# Side-chain replacements in a nanobody designed against phosphopantetheine adenylyltransferase

The target was bacterial phosphopantetheine adenylyltransferase, an enzyme of coenzyme A biosynthesis. The site spanned β-strands and adjoining helices and loops, mixing nonpolar and charged side chains.

Target sequence: MKRAVYAGSFDPVTNGHLWMIREAVELFDELVVAVGVNPDKHCTFTVEERIEMLNAVTQGFNKLKVDVFSNQFLVNYAQSVDANYIVRGIRTASDYEYERTMRYINTDLHPDITTIFLLPPREYAEVSSTMVKGLVGPRGWETVIRQYVPDPVYRKLMAMYTLAGS

Starting nanobody sequence: QVQLVESGGGSAQPGGSLRLSCAVSGSSIRTIYAGWFRQAPGKQRELVARILPVVGTTNYADSVKGRFTISRDNGWNTVYLQSNSLKPEDSAVYYCNVKGFYIKSFEEFDYWGQGTQVTVSS

Folding the sequences together gives this model.
């Protein structure tokens, strides 16, 4: 039995994250999608909102759980949920250099936990929560962001910026 | 196996206070969803307060904001509801609820306490 962790801030979850989740569900027997919380970081969505959006976009997966962690190395969290695999996305050479350094540290902490790197297809290479948030505002943004986020996230963004305009 | 033991209910005067407790065994209170619900006779069960796993963010029904406080004690593995400035409309059976999943089996759980009566005299 192979259990993996896919961690991120998911603020909000995007189609790039969803691609990673779909791939990980197919590669492993069980997947924990873990919202990482940094108390020193301001996020656009509350932890509860981020969990709600994740639950909405993952309803069709029977071998997937959404969880939360804070104040620990990801490999320590992965051990705490009996996961032997961590899944990460790599889009750039600098991602690779960072992840290689983290691999050495992770091996020192938990040698039995393996990190799996996936390269998203080109259409998701530029998709991030920061990019999505940066697109909101200019006339026509509603049509543009629809291609980058799943429908529950799109509805949340529409509701947020409609209420803010009232 | 997760089990809940509720306590702290009883009678109070208007403006009084009660502290409800929900002792949890079989899972860590830090890593699960926990909350309090209440049900008055003839009414539907409603959320009173909830505390999120790990970070401990809290959420309250509008009817209790500023009067009730949910908290947890990781050492005693217990969830508390401090109920201040009690009103007759707060009279209900209060239920502890916990949700999470068992790490070994990867199965979800959603358990309810047996209920504890809170009665605020009019």
């Amino acid at each position: 039995m192979k259990r993996a962790v896919y961690a991120g801030s998911f603020d909000p979850v995007t189609n790039g994250h969803l691609w990673m989740i779909r791939e990980a569900v197919e590669l492993f027997d069980e997947l924990v999608v873990a919202v990482g919380v940094n108390p020193d970081k301001h996020c656009t969505f509350t932890v509860e909102e981020r969990i709600e959006m994740l639950n909405a976009v993952t309803q069709g997966f029977n071998k997937l759980k959404v969880d939360v962690f804070s104040n620990q190395f990801l490999v320590n969290y992965a051990q705490s949920v009996d996961a032997n695999y961590i899944v990460r996305g790599i889009r750039t050479a600098s991602d690779y250099e960072y992840e290689r350094t983290m691999r050495y540290i992770n091996t020192d902490l938990h040698p039995d936990i393996t990190t799996i790197f996936l390269l998203p297809p080109r259409e998701y290479a530029e998709v991030s929560s920061t990019m999505v948030k940066g697109l909101v505002g200019p006339r026509g943004w509603e049509t543009v962001i629809r291609q980058y986020v799943p429908d529950p996230v799109y509805r949340k963004l529409m509701a947020m910026y409609t209420l803010a305009g009232s | 196996q997760v089990q809940l033991v509720e306590s702290g209910g009883g009678s109070a005067q208007p403006g009084g206070s009660l502290r409800l407790s929900c002792a949890v065994s079989g899972s860590s209170i830090r890593t699960i969803y926990a909350g309090w619900f209440r049900q008055a006779p003839g009414k539907q069960r409603e959320l009173v307060a909830r505390i999120l796993p790990v970070v401990g963010t809290t959420n309250y029904a509008d009817s209790v904001k500023g009067r009730f406080t949910i908290s947890r004690d990781n050492g005693w593995n217990t969830v508390y509801l401090q109920s201040n400035s009690l009103k007759p409309e707060d009279s209900a059976v209060y239920y502890c609820n916990v949700k999470g999943f068992y790490i070994k089996s990867f199965e979800e759980f959603d358990y309810w306490g047996q209920g504890t009566q809170v009665t605020v005299s009019s």

All structures and binding effects described here were computed, not measured. Numbering is sequential along each chain and follows no antibody scheme. Each trial was made from, and compared with, the best design so far, called the parent.

## Trial 1: V54Y

Binder Val54, in CDR2, lay against target Val68, Phe69 and Ser70. V54Y was a predicted loser for binding. Tyrosine reached target Tyr77 but gave up Ser70, suggesting that the bulky ring could not sit where the small side chain had.

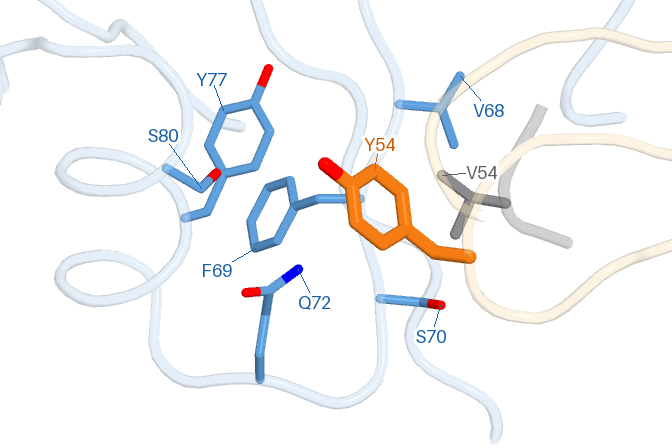
V54Y near target Val68, Phe69, Ser70 and Tyr77, with the old side chain gray, the new one orange and target residues blue. The close-ups each come from a single predicted structure, whose polar contacts are dashed; the description keeps to bonds found in a majority of the models.

## Trial 2: L52I and I103R

In CDR2, Leu52 touched target Val47 and Glu48. In CDR3, Ile103 touched target Val81 and Asp82 and made a backbone hydrogen bond to Arg3. The variant, set against the parent, was a stronger predicted binder, and both replacements were carried forward.

Ile52 retained target Val47, while Arg103 kept Arg3 and Val81 and formed a salt bridge with Asp67. Binder Lys104 and Phe106 gained backbone hydrogen bonds to target Arg3 and Lys65, respectively, although binder Glu108 lost its salt bridge to Lys65. The new charge pair may have helped, but neither replacement was tested alone.

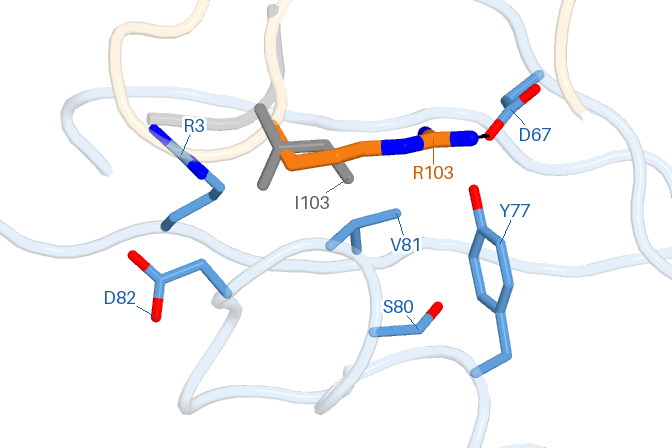
I103R near target Arg3, Asp67, Val81 and Asp82.

## Trial 3: F101N

Phe101, in CDR3, rested on target strand residues Lys65 and Asp67. As a result of F101N, much predicted affinity was lost. The variant could not be placed reliably on the target; a small polar amide probably could not replace the ring's broad packing surface.

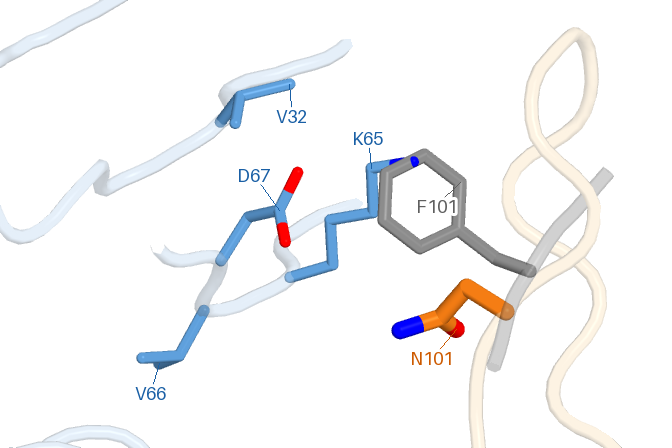
F101N near target Val32, Lys65 and Asp67.

## Trial 4: F101V

The same ring over target Lys65 and Asp67 was replaced with valine. Carrying F101V, the binder formed a far weaker modelled interaction than the parent did. No dependable binding arrangement emerged, suggesting that hydrophobicity without an aromatic ring's reach was insufficient.

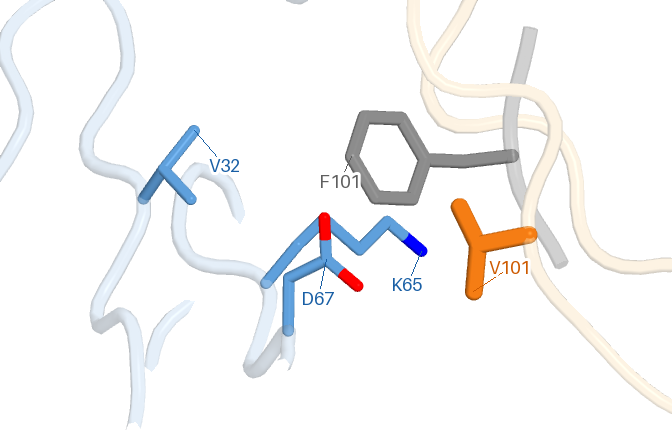
F101V near target Val32, Lys65 and Asp67.

## Trial 5: F106I

Phe106, in CDR3, nestled among target Arg3, Glu30, Val32, Lys63, Leu64 and Lys65. F106I was a predicted loser by a wide margin. Its placement was uncertain, but branched isoleucine plausibly failed to fill a space suited to a flat ring.

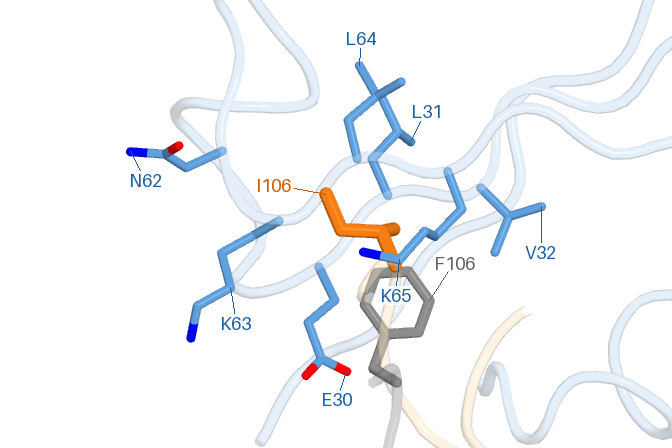
F106I laid onto the parent's pose, near target Glu30, Val32, Lys63 and Lys65.

## Trial 6: R50N, I52Y and F106E

In CDR2, Arg50 formed a salt bridge with target Glu48, and Ile52 touched target Val47; binder Phe106 occupied the patch around target Val32. Set against the parent, this variant was a far weaker predicted binder. Its contacts could not be assigned reliably. Losing the ring and bringing a negative charge near target Glu30 could account for this, though the other replacements may have contributed.

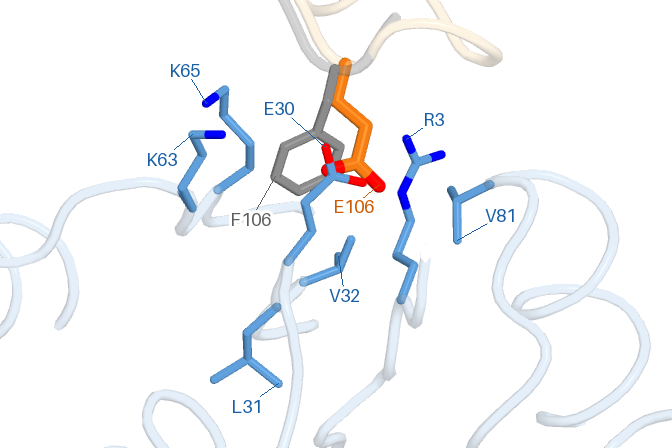
F106E laid onto the parent's pose, near target Arg3, Glu30, Val32 and Lys65.

## Trial 7: V55T

Val55, in CDR2, contacted target Val37 and Val47. As a result of V55T, predicted affinity was lost. Threonine kept only Val37; because it resembles valine in shape, the likely cost was a hydroxyl in nonpolar surroundings.

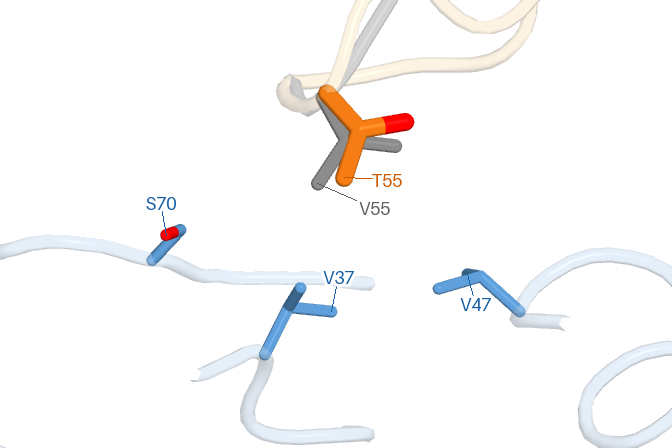
V55T near target Val37, Val47 and Ser70.

## Trial 8: N59L

Asn59, in CDR2, was hydrogen-bonded to target Glu48. Carrying N59L, the binder formed a modelled interaction that roughly matched the parent's, and the parent was kept. Leucine made no persistent contact, so the hydrogen bond apparently added little, perhaps because water competed for it.

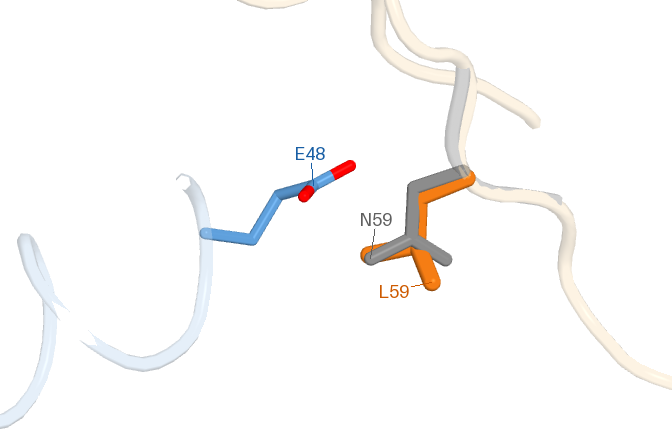
N59L near target Glu48.

## Trial 9: T57V

Thr57, in CDR2, had no lasting contact with the target. T57V was a predicted winner and was carried forward. Valine settled against target Val47, probably because exchanging a hydroxyl for a methyl suited that nonpolar helix residue. In CDR1, Arg30 also gained a salt bridge with target Asp67, a hydrogen bond to the Val68 backbone and contact with Val81.

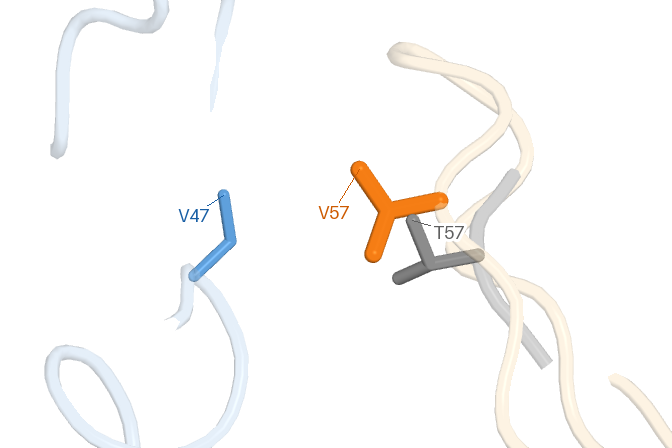
T57V near target Val47.

## Trial 10: F101Y and F106G

Binder Phe101 covered target Lys65 and Asp67, while binder Phe106 filled the adjacent patch around target Val32. The variant, set against the parent, was predicted to bind far more weakly. No trustworthy complex emerged. Glycine's lack of a side chain was the likelier cause, but the tyrosine's effect could not be separated.

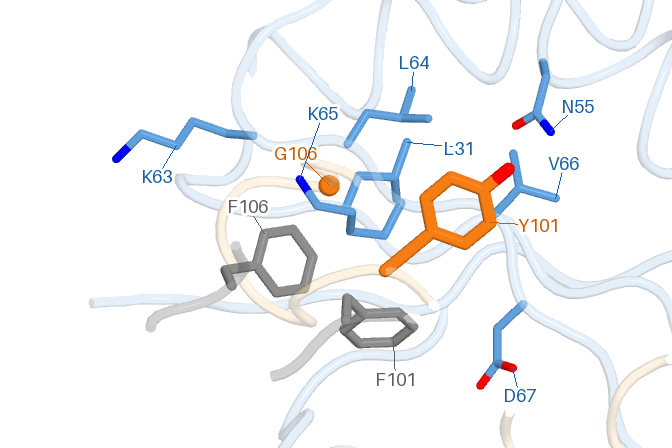
F106G and F101Y laid onto the parent's pose, near target Leu31, Lys63, Lys65 and Asp67.

## Trial 11: E108P

Glu108, in CDR3, leaned on target Lys65. As a result of E108P, predicted affinity fell sharply. Proline still touched Lys65, but binder Arg30 lost its hold on target Asp67, Val68 and Val81. Proline's backbone constraint or the missing negative charge may have been responsible.

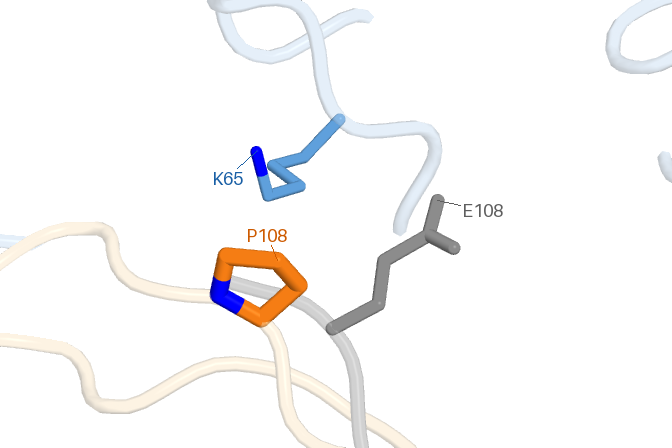
E108P near target Lys65.

## Trial 12: R50M

In this parent, binder Arg50 only grazed target Glu48. Carrying R50M, the binder formed a far weaker predicted interaction. Methionine found no stable partner, and binder Arg30 lost its contacts, although binder Pro53 reached target Val68. So faint an original contact hardly explained the loss; longer-range attraction to Glu48 may have mattered.

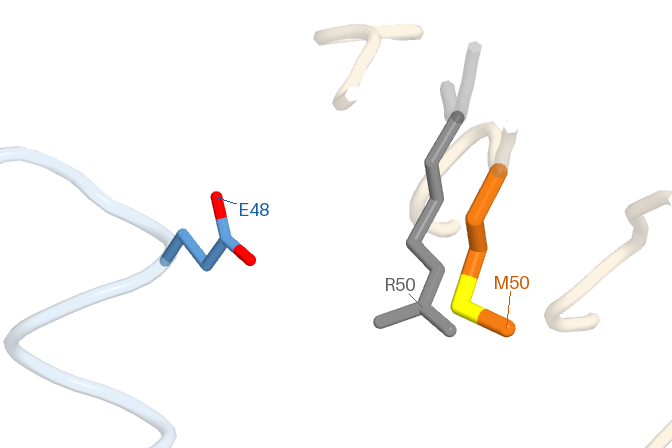
R50M near target Glu48.

## Trial 13: T31P and S105T

Neither Thr31 in CDR1 nor Ser105 in CDR3 engaged the target consistently. The pair was about neutral for predicted binding and was not retained. Pro31 remained unengaged and Thr105 merely brushed target Glu30, consistent with both positions being peripheral.

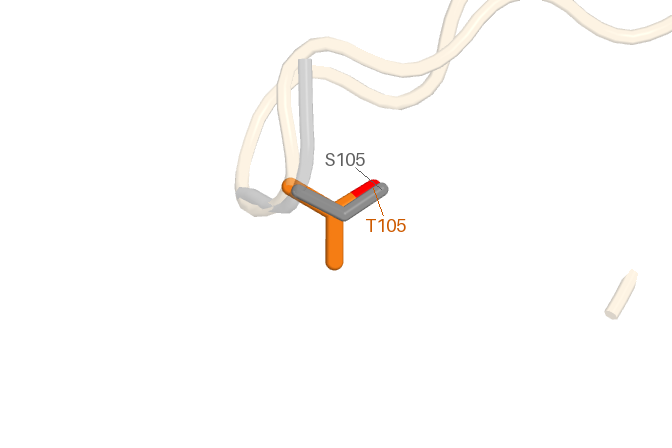
S105T, with no target residue close enough to be drawn.

## Trial 14: I52M

Binder Ile52 sat against target Val47 and Glu48. Set against the parent, the I52M variant was a far weaker binder in the model. Methionine touched the same residues, but the nanobody shifted and its Arg30 contacts disappeared. The longer, more flexible chain may have disturbed the binder's seating.

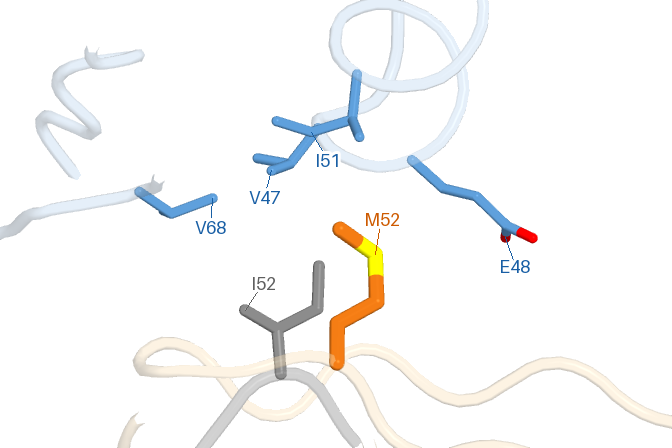
I52M near target Val47, Glu48, Ile51 and Val68.

## Trial 15: V54A, F101W and Y102F

Binder Val54 touched target Val68, Phe101 touched target Lys65 and Asp67, and Tyr102 in CDR3 had no regular partner. As a result of these replacements, predicted affinity was gained, and all were carried forward.

Trp101 kept the old ring's contacts and extended to target Val32 and Val81. Ala54 retained target Val68 and added a backbone hydrogen bond to Ser70, while Phe102 remained unengaged. Elsewhere, binder Val55 gained target Phe69, and binder Arg103 and Phe106 lost target Ser80 and Leu31, respectively. A wider ring and a closer-fitting CDR2 were plausible causes, but no replacement was isolated.

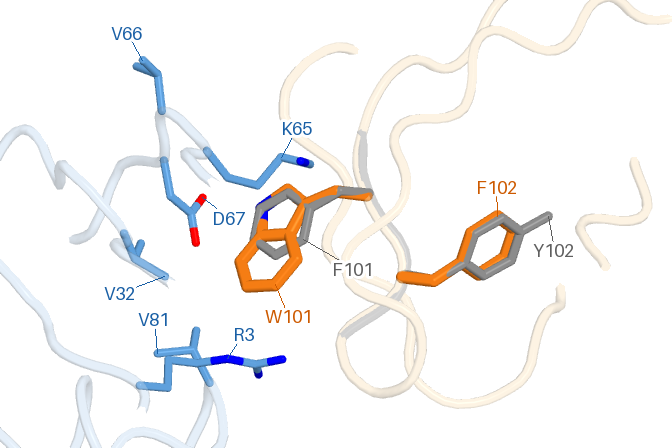
F101W and Y102F near target Val32, Lys65, Asp67 and Val81.

## Trial 16: I32H, V55W and W101I

Binder Ile32, in CDR1, touched target Asp67; binder Val55 met target Val37, Val68, Phe69 and Ser70; and binder Trp101 spanned target Val32, Lys65, Asp67 and Val81. Carrying these replacements, the binder formed a far weaker predicted interaction than the parent did. Its position on the target was unresolved. Removing the ring at 101 echoed F101V, although crowding at 55 or polarity at 32 could also have contributed.

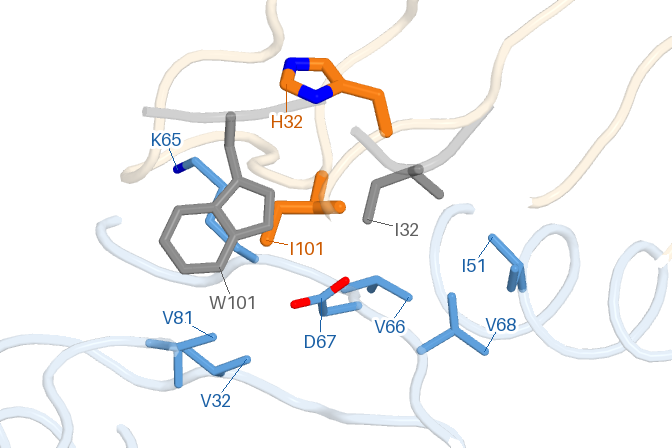
W101I and I32H laid onto the parent's pose, near target Val32, Lys65, Asp67 and Val81.

## The final design and what the target favored

The best design came from trial 15 and carried L52I, V54A, T57V, F101W, Y102F and I103R. It was predicted to bind far better than the starting nanobody, and its interface was modelled with confidence.

Final sequence: QVQLVESGGGSAQPGGSLRLSCAVSGSSIRTIYAGWFRQAPGKQRELVARIIPAVGVTNYADSVKGRFTISRDNGWNTVYLQSNSLKPEDSAVYYCNVKGWFRKSFEEFDYWGQGTQVTVSS

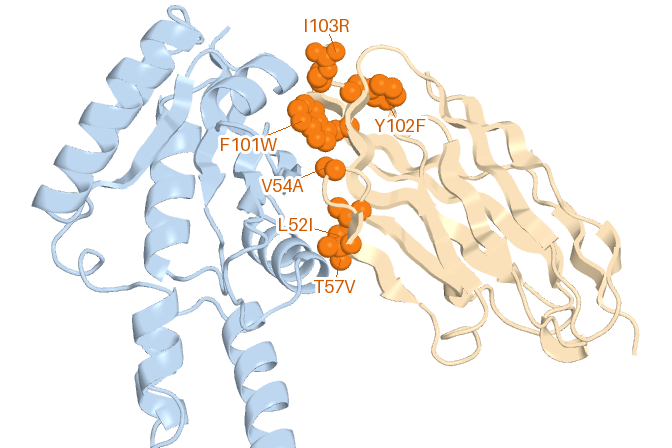
The whole final complex, with the target pale blue, the binder pale orange and side chains that differ from the start as orange spheres.

In CDR3, the predictions favored large aromatics, Trp101 and Phe106, over the target strands bearing Val32 and Lys65. They were accompanied by Glu108 beside target Lys65 and by Arg103, whose salt bridge in the final model was with target Asp82.

In CDR2, they favored compact nonpolar side chains at 52, 54, 55 and 57, facing target Val37, Val47 and Val68, with positively charged Arg50 near target Glu48. In CDR1, Arg30 paired with target Asp67, a contact lost in several variants predicted to be much weaker. Binder positions 31, 59 and 105 tolerated the replacements tried.

The predictions argued against smaller, nonaromatic residues at 101 or 106, a bulky ring at 54, a hydroxyl at 55 or 57, methionine at 50 or 52, and proline at 108.